The target is a transcription factor zinc-finger domain-containing protein from Methylophaga, possibly just one domain of it.

Target sequence: MSDKCKCMKPPFFYLDFDSIDIGEDGLGEITVDTCKRCGTKWIKYLIEEPQLTKSGRWWRALIGKNEENKISANTPKTYIENQDWCFVGGSYFDGEVHKKERPICIH

Starting minibinder sequence: QDLFDEMKDRVPGNPKAQEFAERMRRRFLRELEREGIDPADVTRADALRFLLETYGGNEDFARLMRLAYQ

Folding the sequences together gives this model.
């Protein structure tokens, strides 16, 4: 069911998710986004420089079943970098979304 | 209803604009926390001042404001 869901492929619509703020690690902010349709949970890591147009970039990866306890503001990007794949996108209005497979390097 | 909810309500068919407004709220709330300011003491003018100081040269912010208020 979750692998058929709309949340498994772009585009991703903000209103399709319930987002919980996990915090920030000094470089980026972390949310856990739960799909309203299927309940699949995603970790999202966002880096932006608000003064700069089109500065934002984000990574979005599945949270495995029973892995929610591995999600922490202390090591937020480690979880994503250890996945087989994630989605990567740009900020605001004009960013395109693509799938990234290993190696996933968040900068 | 705060400024960020107002912005989201004004762009109901634009999920990217709604997400942007919510990201601005999160950044504002984190700044209040860093400064030790209780969100209950914050006015609409305070939020708007923060946005102008933080995003004032950002054309994506200008686009959001046009979508919501023009």
């Amino acid at each position: 069911m979750s692998d058929k869901c709309k949340c498994m492929k772009p585009p991703f619509f903000y209103l399709d998710f319930d987002s919980i703020d996990i915090g920030e690690d000094g470089l980026g902010e972390i949310t856990v986004d739960t799909c309203k349709r299927c309940g699949t949970k995603w970790i999202k890591y966002l880096i932006e420089e608000p003064q700069l147009t089109k500065s934002g970039r984000w990574w979005r990866a599945l949270i495995g079943k029973n892995e929610e306890n591995k999600i922490s503001a202390n090591t937020p990007k480690t979880y994503i970098e250890n996945q087989d794949w994630c989605f990567v996108g740009g900020s605001y209005f004009d960013g395109e979304v693509h799938k990234k497979e290993r190696p996933i390097c968040i900068h | 209803q705060d400024l960020f909810d107002e912005m989201k309500d004004r762009v109901p068919g634009n999920p990217k604009a709604q997400e942007f407004a919510e990201r601005m709220r999160r950044r504002f709330l984190r700044e209040l926390e860093r400064e030790g300011i209780d969100p209950a003491d914050v006015t609409r003018a305070d939020a708007l001042r923060f946005l102008l100081e933080t995003y004032g040269g950002n054309e994506d912010f200008a686009r959001l404001m046009r979508l919501a208020y023009q």

All structures and mutation effects here are computed predictions, not experimental measurements.

In helix 2 of the binder, K16 touches target F93 and hydrogen-bonds to its backbone, while R30 forms salt bridges with target D21 and E29. What happens when K16V and R30M are made together?

Predicted binding is weaker, and the binder cannot be placed reliably. Losing the positive charge beside an acidic patch may be responsible, though the two mutations cannot be separated. The starting design remains the template, the best design so far, on which each round builds.

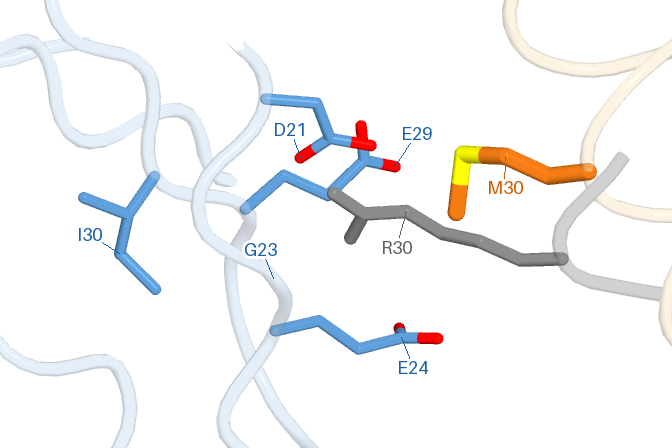
R30M near target D21, E24 and E29, with the old side chain gray, the new one orange and target residues blue. Here and below, any dashes link polar atoms that lie close in one sampled model; the text follows the consensus of the predictions, so the two can differ.

Binder E59, in helix 4, rests against target T53 and hydrogen-bonds to it through its own backbone. How does E59T fare?

It is a poorer predicted binder, with an uncertain position on the target. Threonine branches close to the backbone and may disturb the local geometry that this bond needs.

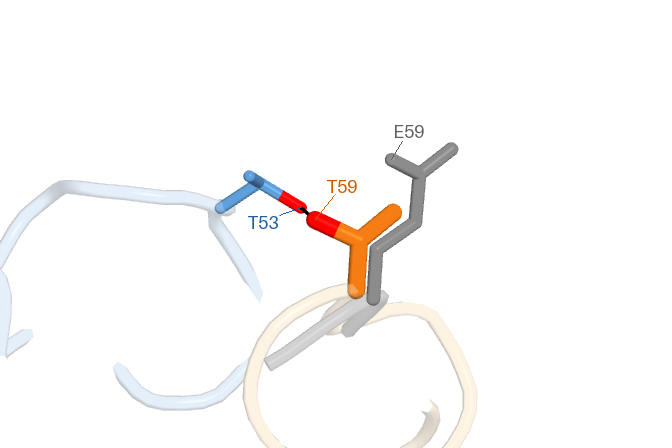
E59T beside target T53.

Along binder helix 2, R23 lies against target L46 and Y92, and R34 pairs with target E24. What do R23D and R34K do?

Predicted affinity is lower, and no dependable complex emerges. Lysine keeps the charge, so suspicion falls on aspartate, which suits neither hydrophobic neighbors nor the nearby target acids, but neither mutation is tested alone.

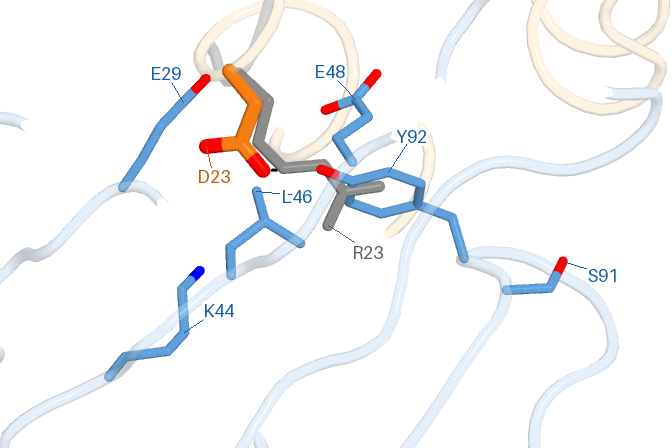
R23D near target E29, L46, E48 and Y92.

What if R23S, at that same L46 and Y92 site, is combined with R26N, replacing a binder arginine that contacts target D21 and T31 and pairs with E29?

The pair is predicted to diminish binding and leaves the docking unclear. Short polar side chains probably offer too little contact surface, and both positive charges are gone.

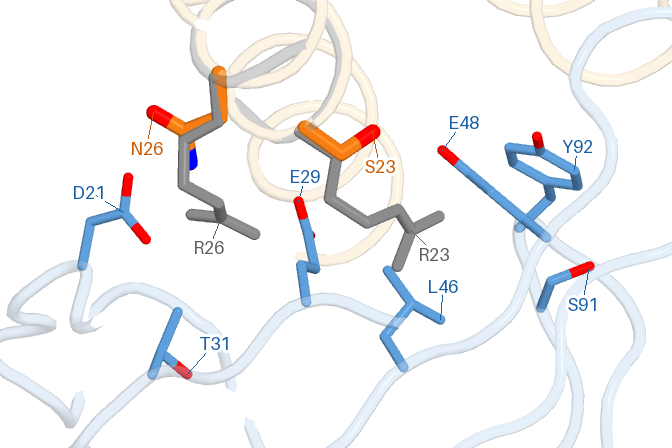
R23S and R26N overlaid on the earlier pose, near target D21, E29, T31, L46 and Y92.

How does R23H alone compare with the arginine against target L46 and Y92?

Predicted binding is weaker, again without a trustworthy placement. A rigid, polar ring may be a poor substitute for the flexible carbon stretch of arginine.

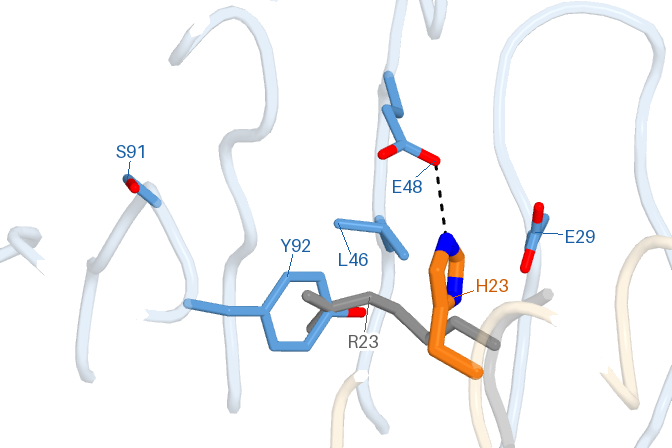
R23H near target L46, E48 and Y92.

R23F puts phenylalanine at that site, and R63Q replaces a binder helix 4 arginine that touches target F93 and pairs with D94. What is their joint effect?

Predicted affinity is lower, and the binding mode is unresolved. The ring may fit badly, or the D94 salt bridge may be missed.

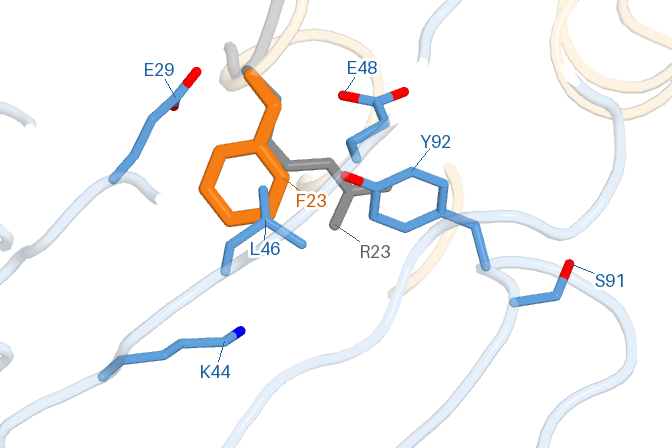
R23F near target L46, E48 and Y92.

N58, in the loop between binder helices 3 and 4, hydrogen-bonds to the backbone of target P50 and L52. What follows from N58M?

This is a far poorer predicted binder, with no credible docked arrangement. Methionine has no amide, so it presumably leaves the target backbone without its partner.

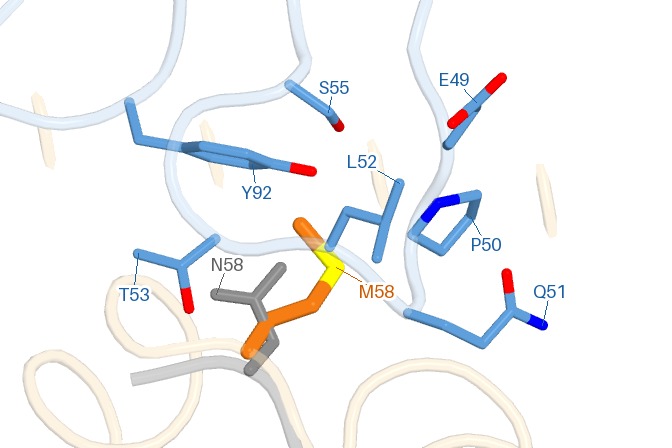
N58M overlaid on the earlier pose, near target P50, L52 and T53.

Binder K16 contacts target F93 and its backbone, and Q18, also in helix 2, touches target Y14. What comes of K16A with Q18L?

Predicted binding is stronger, and this becomes the template. A16 still touches F93 without the hydrogen bond, while L18 reaches both target F13 and Y14. Elsewhere, binder R27 replaces R26 in pairing with target E29, and binder D60 pairs with target K54. Nonpolar side chains plausibly suit these aromatic surfaces, though neither mutation can take sole credit.

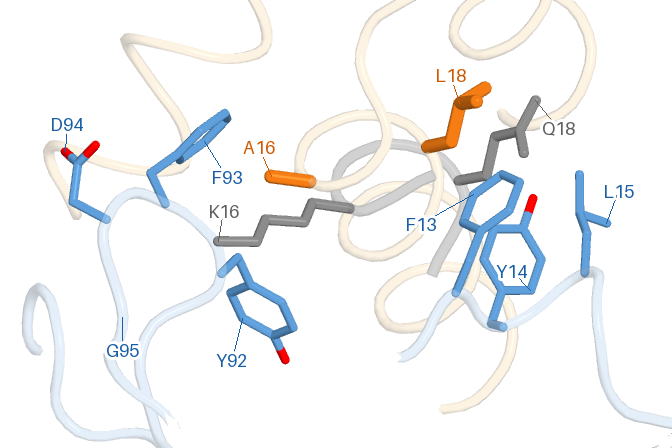
K16A and Q18L near target F13, Y14 and F93.

Binder P15, early in helix 2, sits against target F13. What does P15R do?

It is predicted to boost binding greatly and joins the template. R15 keeps the F13 contact, despite a like charge nearby on target K6. Binder E19 gives up its salt bridge to target K44 but now touches target F13 and Y92 and hydrogen-bonds to the Y14 backbone, while binder L18 leaves Y14. The gain may come from this reseating of the helix.

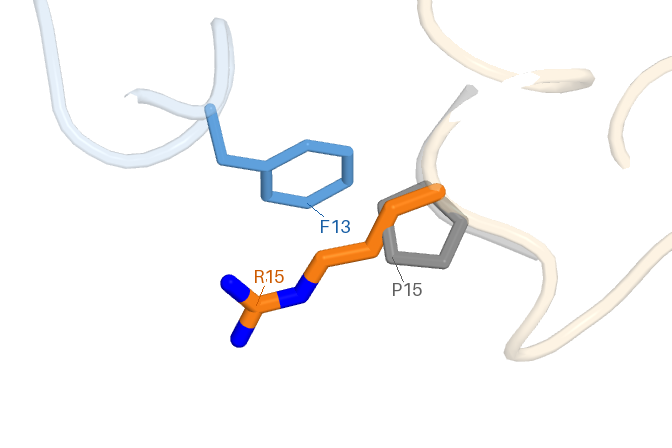
P15R beside target F13.

Binder L18 now touches target F13, while R27, further along helix 2, pairs with target E29 and E48 and touches P50. How do L18Y and R27K fare?

Predicted affinity is much lower. K27 keeps both salt bridges, but Y18 moves to target Y14, and binder A17 loses target F93. The bulkier tyrosine may unsettle this end of the helix, although lysine could also contribute.

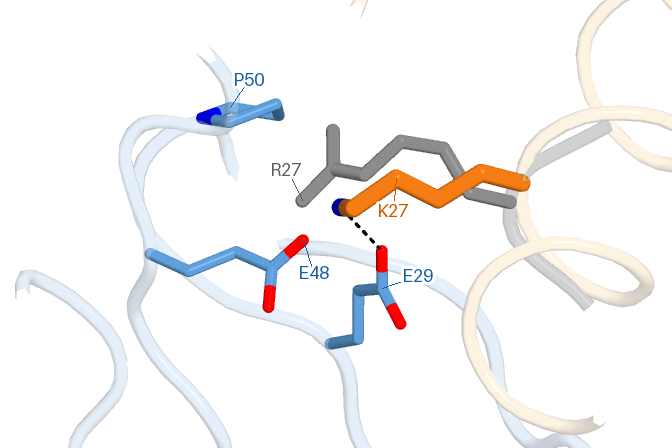
R27K near target E29, E48 and P50.

Binder E53, in helix 3, grazes target Q51, and D60, in helix 4, pairs with target K54 and touches F93. What happens with E53L and D60M?

Predicted binding is far weaker. L53 finds no consistent partner, and M60 only brushes target T53. The binder shifts, pulling its A16 and A17 off target F93. Losing the K54 salt bridge is a plausible but unisolated cause.

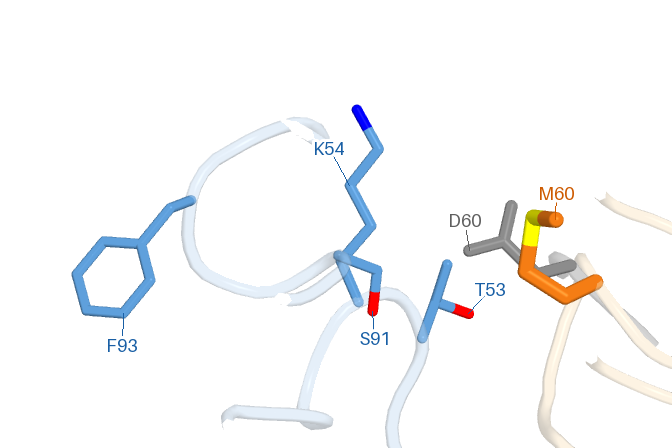
D60M near target T53, K54 and F93.

In binder helix 2, F20 lies against target Y92 and F93. What is the effect of F20M?

Predicted affinity is essentially unchanged, so the template keeps F20. M20 holds Y92 but not F93, and binder E19 slips off Y92. A flexible hydrophobic side chain apparently serves about as well as a ring here.

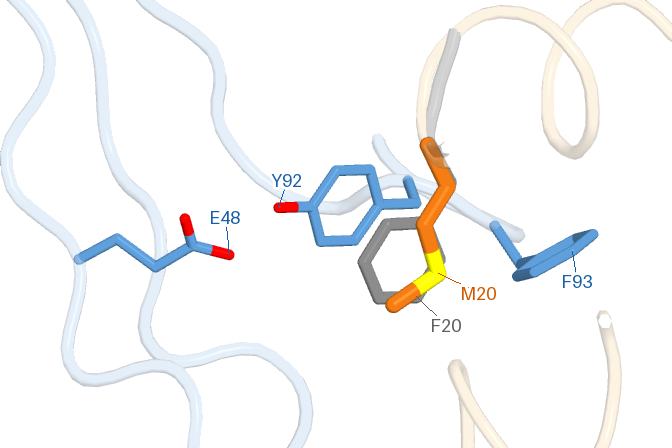
F20M near target Y92 and F93.

Binder M7, in helix 1, has no lasting target contact, whereas A16 touches target F93. What about M7R with A16H?

The result is a much poorer predicted binder that cannot be positioned with any certainty. Histidine might crowd F93, or arginine at position 7 might disrupt the binder's own fold.

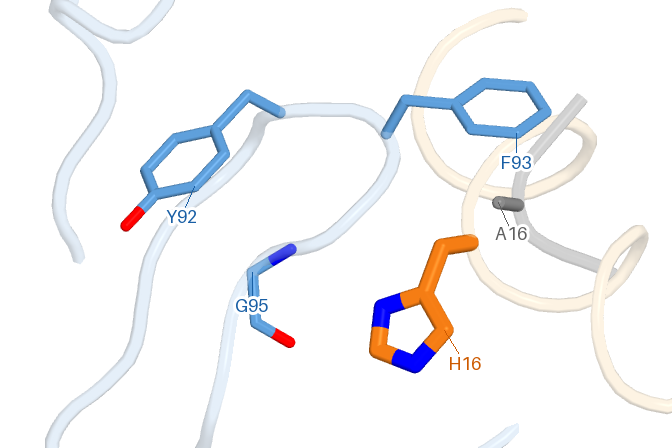
A16H near target Y92 and F93.

D2 lies in a binder loop with no regular target contact. Binder R23 still touches target L46 and Y92 and now also pairs with E29 and E48. What do D2T and R23V bring?

Predicted binding is stronger, and both enter the template. T2 also lacks a regular partner. V23 keeps L46 and Y92 without the salt bridges, and binder R27 settles against target E29 and E48, leaving P50, while binder F20 lets go of target F93. A compact nonpolar side chain may fit better than the polar or ring-shaped replacements, though those were tried on an earlier template and D2T may contribute.

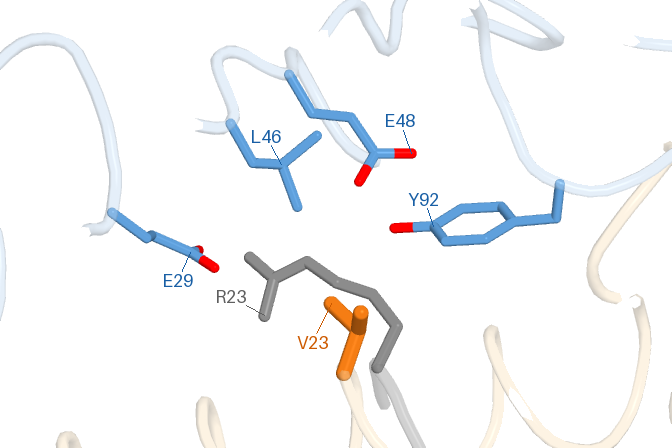
R23V near target E29, L46, E48 and Y92.

Binder R26 rests against target D21 and T31, currently without a salt bridge. How does R26Y perform?

It is predicted to diminish binding sharply, and the complex becomes ill-defined. Since the variant with asparagine here also lost ground, this acidic surface probably favors a long, positive side chain.

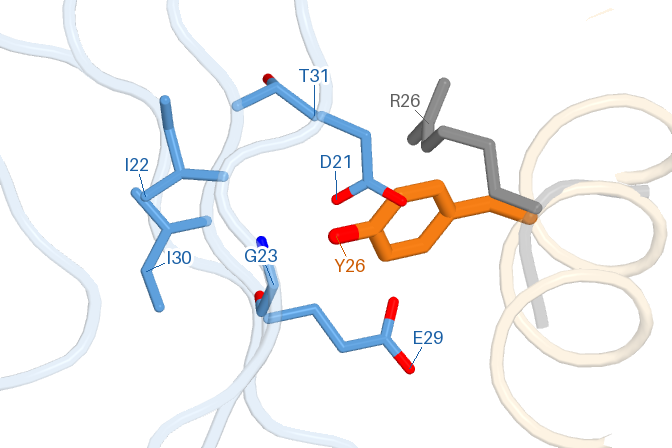
R26Y overlaid on the earlier pose, near target D21, E29 and T31.

One helical turn away, binder R30 forms salt bridges with target D21 and E29. What does R30S do?

Predicted affinity is far lower, with no reliable placement. Serine, like the earlier methionine, cannot form these salt bridges, which suggests that they anchor the helix.

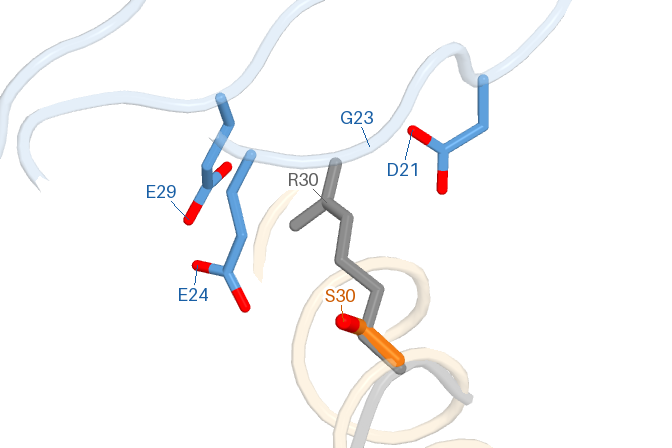
R30S overlaid on the earlier pose, near target D21, E24 and E29.

Binder R15 lies against target F13. How does R15L compare?

Leucine makes a poorer predicted binder. It still touches F13, but binder E19 returns to target K44 and loses F13 and the Y14 backbone bond. Neither proline nor leucine supports that E19 arrangement, so arginine may help indirectly.

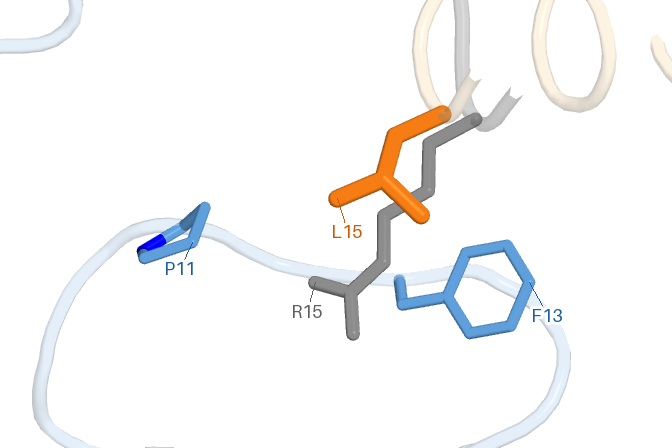
R15L near target P11 and F13.

In the template, binder N58 hydrogen-bonds to the target P50 backbone and touches T53. What results from N58L?

Predicted binding is much weaker, and the docking is uncertain. Leucine is close to asparagine in size but, like methionine, lacks the amide, which points to hydrogen bonding as the requirement.

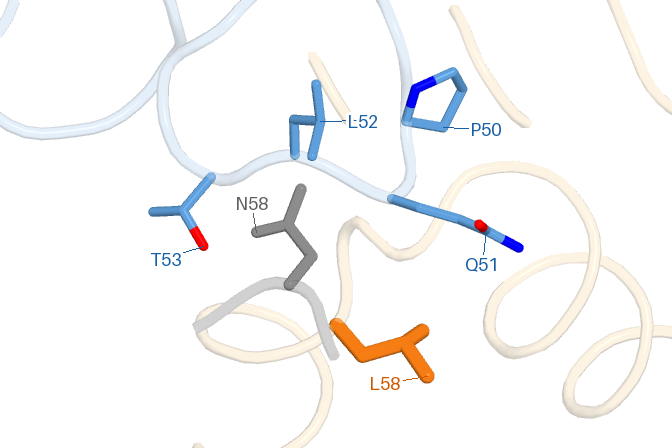
N58L overlaid on the earlier pose, near target P50, L52 and T53.

The best design overall carries D2T, P15R, K16A, Q18L and R23V. Its interface is modelled with confidence, and its predicted affinity is far higher than that of the starting design.

Final sequence: QTLFDEMKDRVPGNRAALEFAEVMRRRFLRELEREGIDPADVTRADALRFLLETYGGNEDFARLMRLAYQ

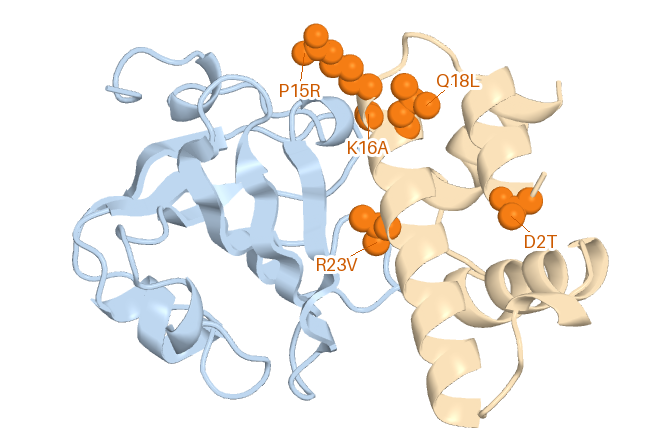
The final complex, with the target pale blue, the binder pale orange and side chains that differ from the start as orange spheres.

For this target, the predictions favor a binder whose helix 2 runs from aromatic surfaces to an acidic patch. At the aromatic end, they favor binder R15 and L18 against target F13, with binder E19 bonding to the target Y14 backbone. A small A16 suits target F93, phenylalanine or methionine at 20 suits target Y92, and a compact V23 suits target L46 and Y92. The support for A16, L18 and V23 comes from paired mutations.

At the acidic end, the predictions favor arginine at binder positions 26 and 30, facing target D21 and E29, with binder R27 and R34 retained for target E48 and E24. Beyond helix 2, they favor the amide of binder N58 at the target P50 backbone and binder E59 beside target T53. Less directly, they support binder D60 and R63 pairing with target K54 and D94 while flanking F93.

The predictions argue against hydrophobic replacements at binder position 58, uncharged ones at 26 or 30, leucine at 15 and threonine at 59. Rings or short polar side chains at 23 also look unfavorable, as, more tentatively, do rings at 16 and 18.